Client: My target is a thioesterase domain-containing protein from Pseudomonadota.

Target sequence: MTPPEPSTAGVPEGFARHPRRSPLTEPWEPIYFKATPEAYILGLRLAQAHTNSRGLIHGGLIAALADNAMGLSCSVKGGLSGIVTINLSVDYLGSAKIGQWLVFETTFTKVGGSICFAQCFVTADGEPCARANATFKIPNKKS

Starting minibinder: SDDMDSAEFIDLIYQMAEASGDPDFALEILQKMLRNTDNPEIAARLRRLIRRLEERRARREARRR

Structure prediction before any mutation:
Amino acid sequence: MTPPEPSTAGVPEGFARHPRRSPLTEPWEPIYFKATPEAYILGLRLAQAHTNSRGLIHGGLIAALADNAMGLSCSVKGGLSGIVTINLSVDYLGSAKIGQWLVFETTFTKVGGSICFAQCFVTADGEPCARANATFKIPNKKS
Amino acid sequence: SDDMDSAEFIDLIYQMAEASGDPDFALEILQKMLRNTDNPEIAARLRRLIRRLEERRARREARRR
Repeated sequence: MTPPEPSTAGVPEGFARHPRRSPLTEPWEPIYFKATPEAYILGLRLAQAHTNSRGLIHGGLIAALADNAMGLSCSVKGGLSGIVTINLSVDYLGSAKIGQWLVFETTFTKVGGSICFAQCFVTADGEPCARANATFKIPNKKS
Repeated sequence: SDDMDSAEFIDLIYQMAEASGDPDFALEILQKMLRNTDNPEIAARLRRLIRRLEERRARREARRR
């Protein structure tokens, strides 16, 4: 009898550990990713480190990871590095609780000559908790 | 966004190829970058990783015969 295939318990199918670390997001590890030709999707299991003083997901975390997901999605789609956020707008639609699986999914990208545009939905166990839009400056030099 | 220099981004793309098991996605991205860079160190890094992924793809195709 062959052993059962291992599972990534608590991590939905298709997600793997996000390989990039940064000082801002380090306290929020583990962070996961799923990449397609259209988007770099971020995911994480909500834990106490991600919450405000009332035990709910911190709005600043949502903004930071939505910015990262949209920027990485533009970078992947365009083959770009060094893009810089010009504008980030977040509408907070609901809260999320410890134990829920958060997904930062970029649903639209447009890579122009000088500027990228992106939109992102943030869900907790499939329920919308935020939506975001961003613009990014593409560096004038080849990267 | 989380600032990322070219070398860090290239490494991320290579790591994505390893995680997905599909080099074609990563090759498309790295080849785009190679066409757009005038930095010789970045170009050399891109060429090395592109060659490595192309070799991996060729081994996959040979094994599927």

Consultant: The structures we discuss are computed, and every effect on binding is a prediction rather than a measurement.

Client: I'm thinking about L12F for the binder. Worth it?

Consultant: Probably, yes. A large gain in binding is predicted. L12, in the binder's first helix, rests against target P19. Phenylalanine keeps that contact and also reaches target H18, R20, Y40 and L72, so the broad ring seems to fill space that leucine leaves empty. Binder D2 and S20 also settle against target R20 and F33, respectively. This design becomes the baseline.

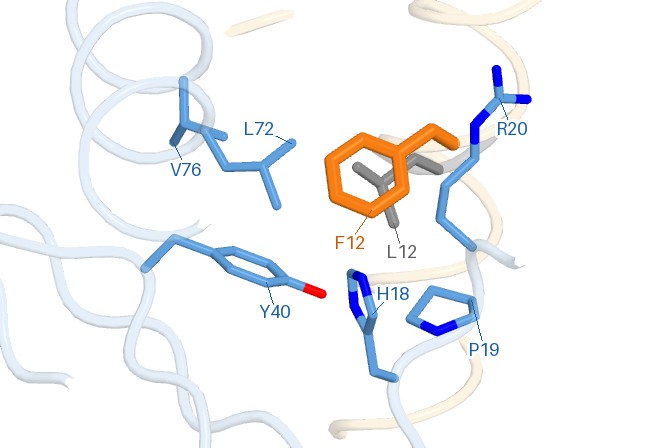
L12F beside target H18, P19, R20, Y40 and L72, with the old side chain gray, the new one orange and target residues blue. The close-ups each come from a single predicted structure, whose polar contacts are dashed; the text goes by what most predictions agree on, which may be fewer bonds.

Client: Evaluate M16Y with S20T: better binder, worse binder, or equivalent?

Consultant: A much worse binder, by prediction. In the first helix, M16 lies against target F33 and Y40; tyrosine trades Y40 for A35. Threonine at binder position 20 loses target F33 and only grazes A35, while binder D2 loses its salt bridge to target R20. The bulkier pair may shift the helix, though neither substitution can be blamed individually.

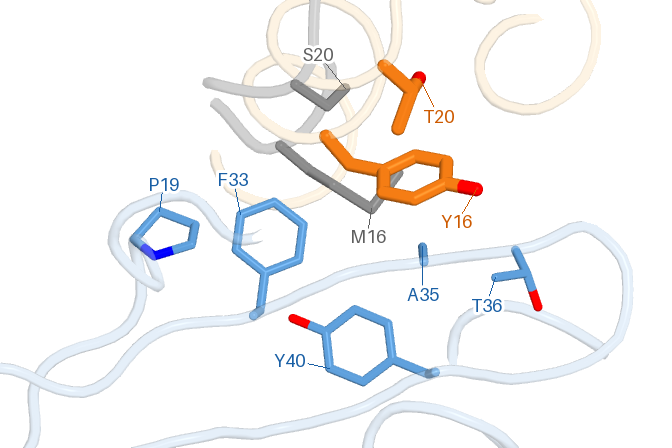
M16Y and S20T near target F33, A35 and Y40.

Client: I'd like your view: does S6G with I29V make the binder stick better?

Consultant: No, predicted binding stays roughly where it was. Glycine removes the hydrogen bond from binder S6, in the first helix, to target S81. In the second helix, valine touches target V76 just as isoleucine does, and binder F9 now reaches V76 too. Losses and gains may cancel, and the baseline stands.

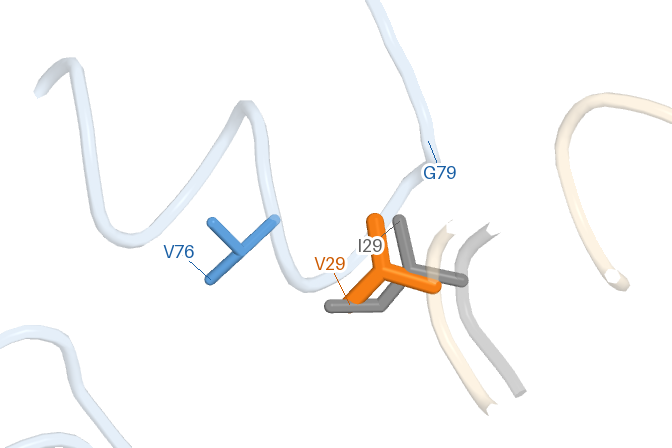
I29V with target V76 and G79.

Client: Should M33A be considered a gain-of-binding variant?

Consultant: No, the modelled effect is neutral. M33, in the second helix, covers target G79, which alanine hardly reaches. Binder N36 gains hydrogen bonds to the backbone of target G78 and G79, perhaps compensating, while binder F12 loses touch with target H18. The baseline keeps methionine.

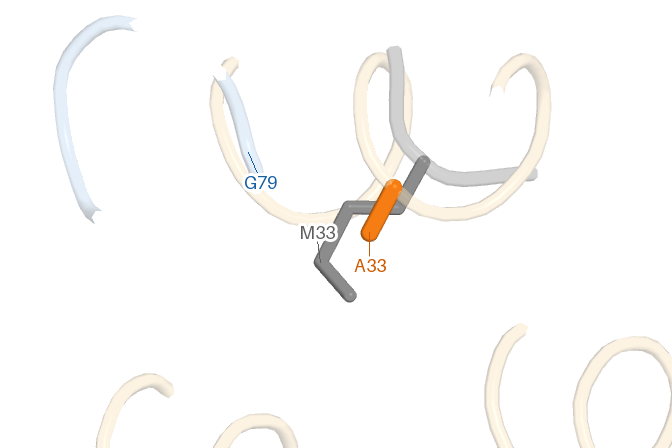
M33A opposite target G79.

Client: Is I29Y with N36Y likely to strengthen binding?

Consultant: No, it is predicted to weaken it greatly. Both sit in the second helix. Binder Y29 still meets target V76, and position 36 has no lasting target contact before or after. Elsewhere, binder D2, S20 and F25 lose their packing against target R20, F33 and V76, respectively. Crowding by the added rings is plausible, but their effects cannot be separated.

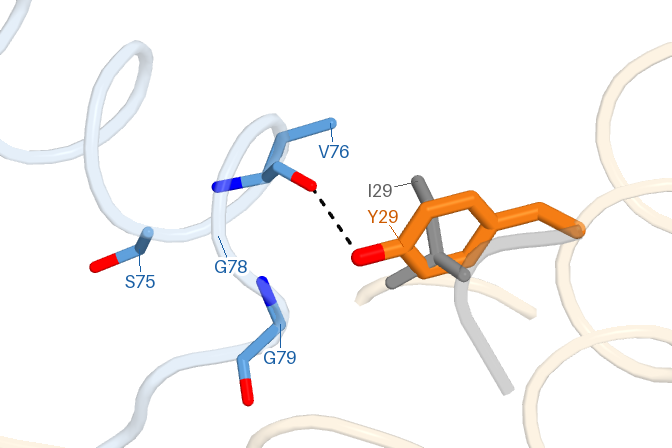
I29Y near target S75, V76, G78 and G79.

Client: What about F9R? Is that worth making?

Consultant: Probably not; binding is predicted to fall sharply. F9, in the first helix, nestles against target S75, G79, L80 and S81. With arginine, the binder has no reliable modelled placement, so its new contacts are unknown. A flexible, charged side chain presumably replaces a flat, nonpolar ring poorly here.

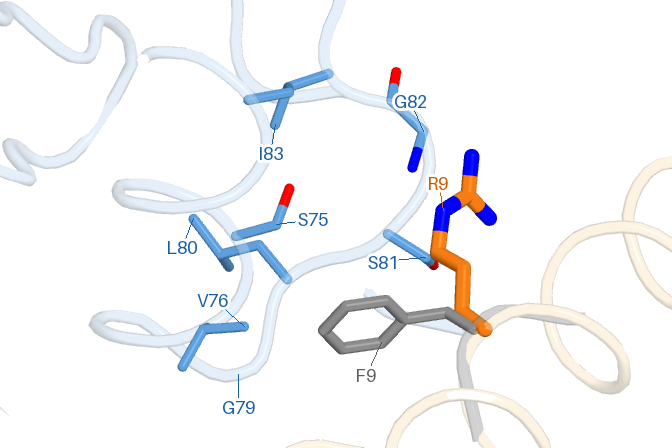
F9R laid onto the baseline's pose, with target S75, G79, L80 and S81.

Client: How does F9L come out: better, worse, or equivalent?

Consultant: Far worse in predicted binding. Leucine touches the same target residues as phenylalanine, so local contacts alone don't explain it. Binder F12 and M16 pick up target V76, while binder D2, S20 and F25 lose packing on target R20, F33 and A35. That suggests the binder sits differently, and that hydrophobicity without the ring's shape is insufficient.

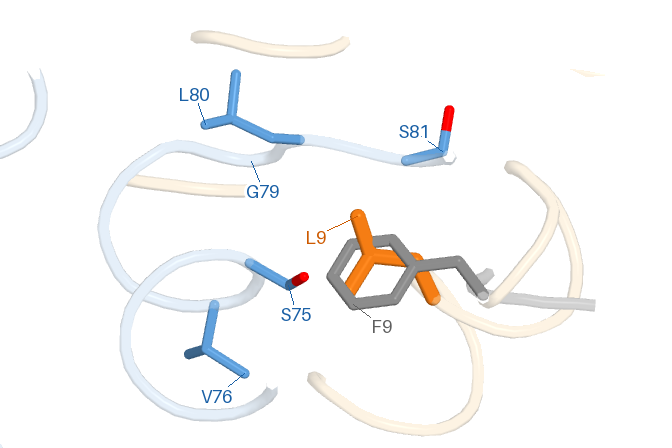
F9L among target S75, V76, G79, L80 and S81.

Client: Does F9R together with K32Y make the binder stick better?

Consultant: No, it is expected to make binding much worse. Besides removing the F9 ring, this design replaces a second-helix lysine that hydrogen-bonds to the backbone of target K77. No trustworthy bound arrangement emerges. F9R alone already has that effect, so we learn little about K32Y.

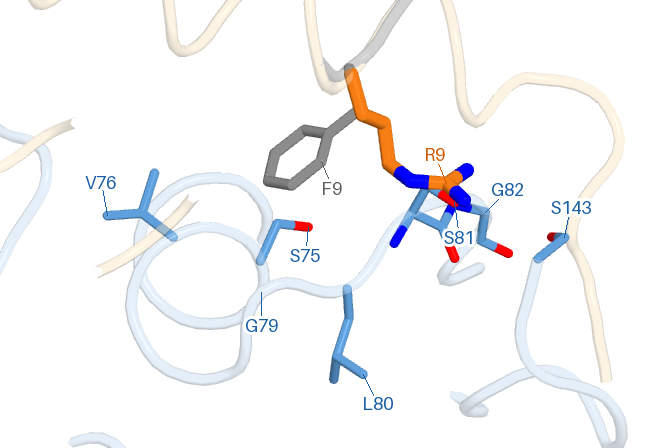
F9R from this paired design, overlaid on the baseline's pose near target S75, G79, L80 and S81.

Client: Should D3L with F9W count as a gain of binding?

Consultant: No, it is predicted to lose binding. D3, in the binder's opening loop, only brushes target R20, G82 and I83; leucine leans on G82 and hydrogen-bonds through its own backbone to R20. Tryptophan keeps target S75, L80 and S81 but loses G79. The larger ring may fit less neatly, although either substitution could be responsible.

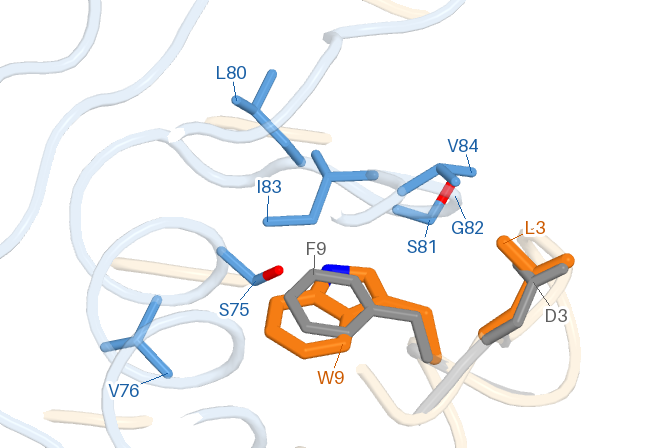
F9W and D3L with target S75, L80, S81, G82 and I83.

Client: Is S6A with I29V likely to strengthen binding?

Consultant: Yes, likely; a gain is predicted. Alanine gives up the hydrogen bond to target S81, valine retains target V76, and binder F9 gains V76. The neutral S6G and I29V design shows the same changes, so contacts don't explain the difference. Alanine favors a helix more than glycine does, which may steady the start of the first helix. Both substitutions enter the baseline.

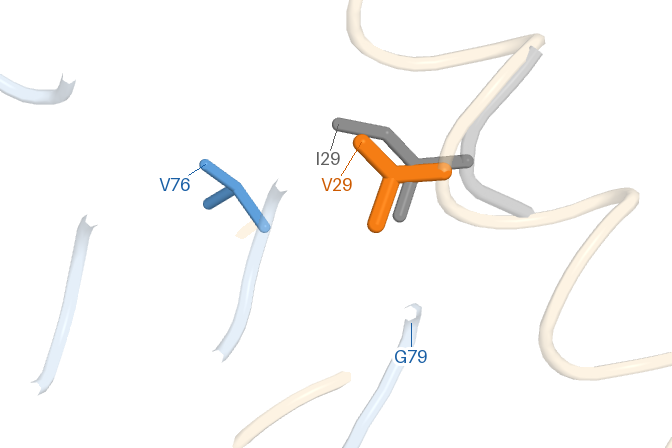
I29V in the alanine-containing design, beside target V76 and G79.

Client: I'm considering D5P with F9R. Worth it?

Consultant: Probably not; a steep fall in binding is predicted. Binder D5, in the opening loop, only skims target S81, whereas F9 covers target S75, V76 and G79 through S81. The variant cannot be placed with confidence, as with the earlier F9R designs, so proline's own effect is unknown.

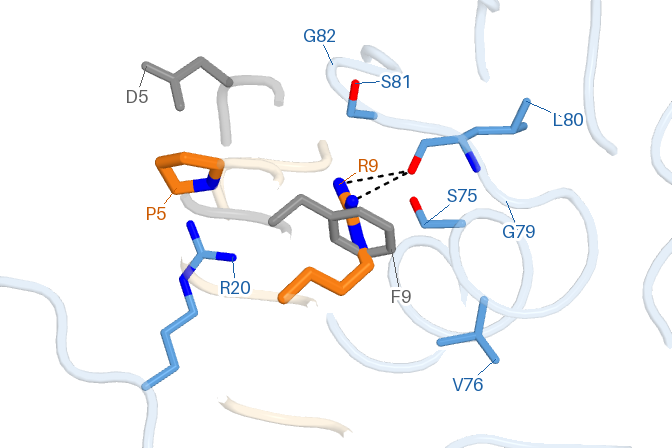
F9R and D5P near target R20, S75, L80 and S81.

Client: Evaluate D5Y with A6Q: better, worse, or equivalent?

Consultant: A worse binder, as modelled. Tyrosine swaps a faint contact with target S81 for packing on G82, while glutamine, like alanine, scarcely meets S81. Meanwhile, binder S1 loses its hydrogen bonds to target D67, I83 and T85. Added bulk where loop meets helix may dislodge the binder's tip.

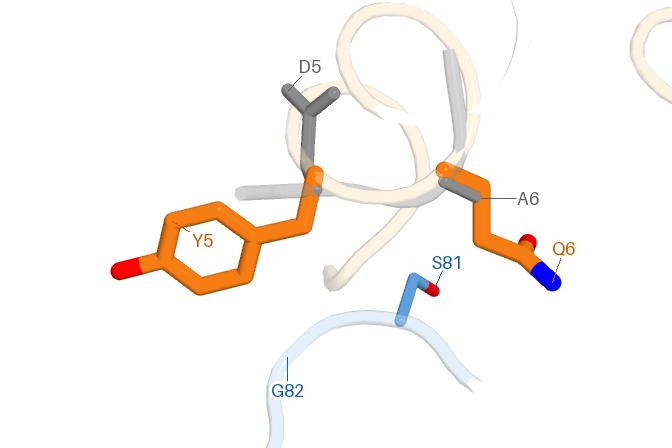
D5Y and A6Q beside target S81 and G82.

Client: In your view, does D3N with D5S help the binder stick?

Consultant: No, computed binding stays about level. Both loop positions remain at the fringe, binder residue 3 near target G82, I83 and V84, and residue 5 near target S81. Removing their negative charges creates no new interaction, suggesting those charges matter little. Neither substitution is kept.

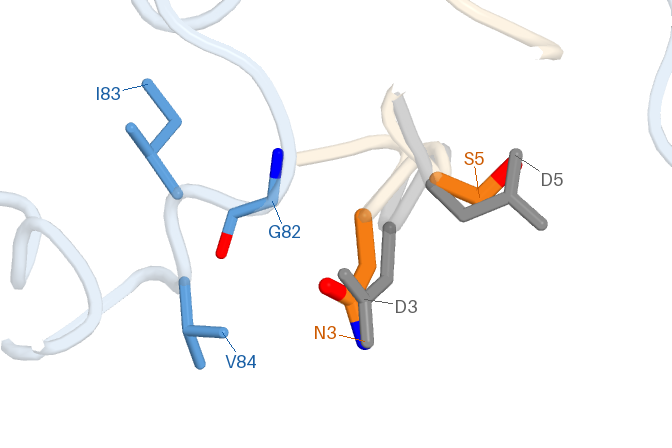
D3N and D5S with target G82, I83 and V84.

Client: Is D3E with F25Y a gain-of-binding variant?

Consultant: No, the prediction is neutral. The longer glutamate turns a glancing contact with target V84 into packing. In the second helix, F25 lies across target A35, T36, P37 and V76; tyrosine keeps all but A35. These small changes may offset each other, and the baseline is unchanged.

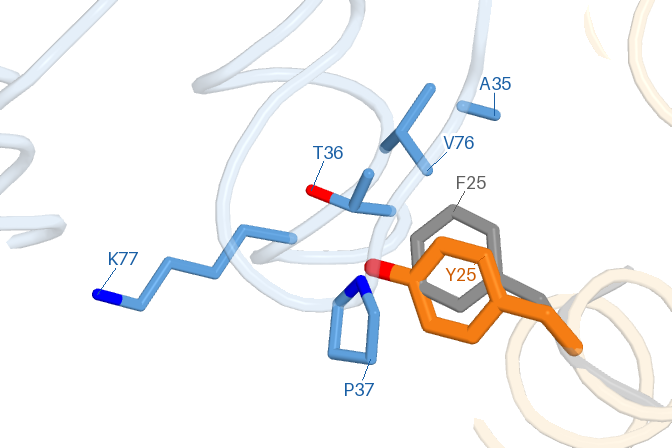
F25Y against target A35, T36, P37 and V76.

Client: Is D3S with F25L likely to strengthen binding?

Consultant: Yes, stronger binding is expected. Where aspartate makes only light contact, serine hydrogen-bonds to the backbone of target I83, and the backbone of binder D2 gains a hydrogen bond to target N68. Leucine retains target A35, T36, P37 and V76, though binder F9 loses V76 and binder S20 loses target F33. A better-anchored loop could explain the gain, but neither substitution appears alone. Both join the baseline.

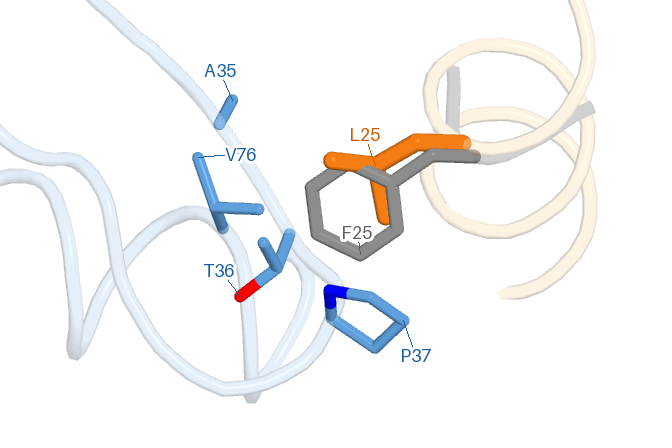
F25L with target A35, T36, P37 and V76.

Client: Would F9Y be worth it?

Consultant: Probably not; binding is predicted to fall. Tyrosine keeps target S75, L80 and S81 and adds a hydrogen bond to the S75 backbone, but loses G79. That bond may not repay the cost of stripping water from the hydroxyl and shifting the ring.

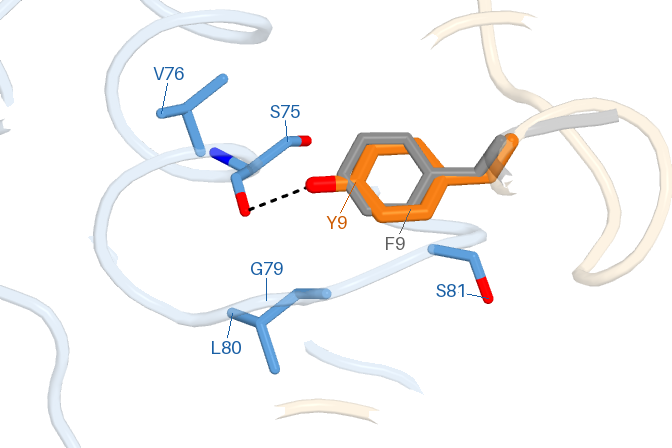
F9Y near target S75, G79, L80 and S81.

Client: Evaluate D5T with M33A: better binder, worse binder, or equivalent?

Consultant: Equivalent, by prediction. Threonine, like aspartate, hardly engages target S81. Alanine again gives up most contact with target G79, while binder N36 hydrogen-bonds to the backbone of target G78 and G79. Binder E8 also gains a salt bridge to target R20, with no apparent net benefit. The baseline stays.

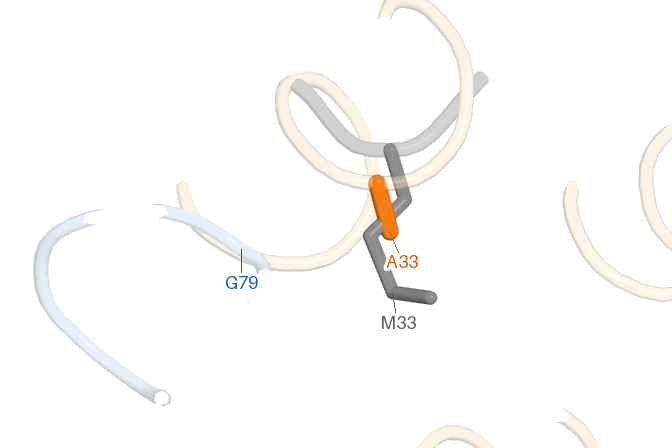
M33A next to target G79.

Client: Which design is best overall?

Consultant: The one carrying D3S, S6A, L12F, F25L and I29V. Its interface is confidently modelled, and it is predicted to bind far better than the starting design.

Final sequence: SDSMDAAEFIDFIYQMAEASGDPDLALEVLQKMLRNTDNPEIAARLRRLIRRLEERRARREARRR

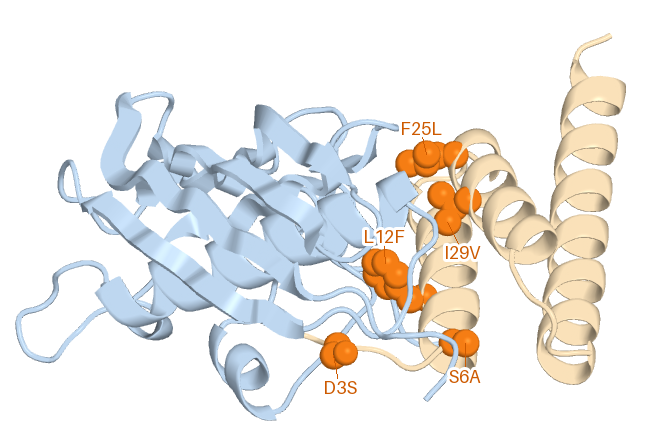
The final complex, with the target pale blue, the binder pale orange and side chains that differ from the start as orange spheres.

Client: So what does this target want from a binder?

Consultant: The predictions favor phenylalanine at binder positions 9 and 12, the first against target S75 and the G79 to S81 loop, the second among target H18, P19, R20, Y40 and L72. Around them, they favor moderate nonpolar side chains: binder M16 on target F33 and Y40, binder L25 on target A35 to P37, and binder V29 on target V76.

They also favor an opening loop held by polar contacts, with binder S1 bonding to target D67, I83 and T85, binder D2 pairing with target R20, and binder S3 reaching the target backbone. Alanine suits binder position 6, while position 33 accepts methionine or alanine.

They argue against replacing binder F9 with arginine, leucine or tyrosine. From paired substitutions only, they also discourage tryptophan there and extra bulk at binder positions 5 and 6, 16 and 20, or 29 and 36.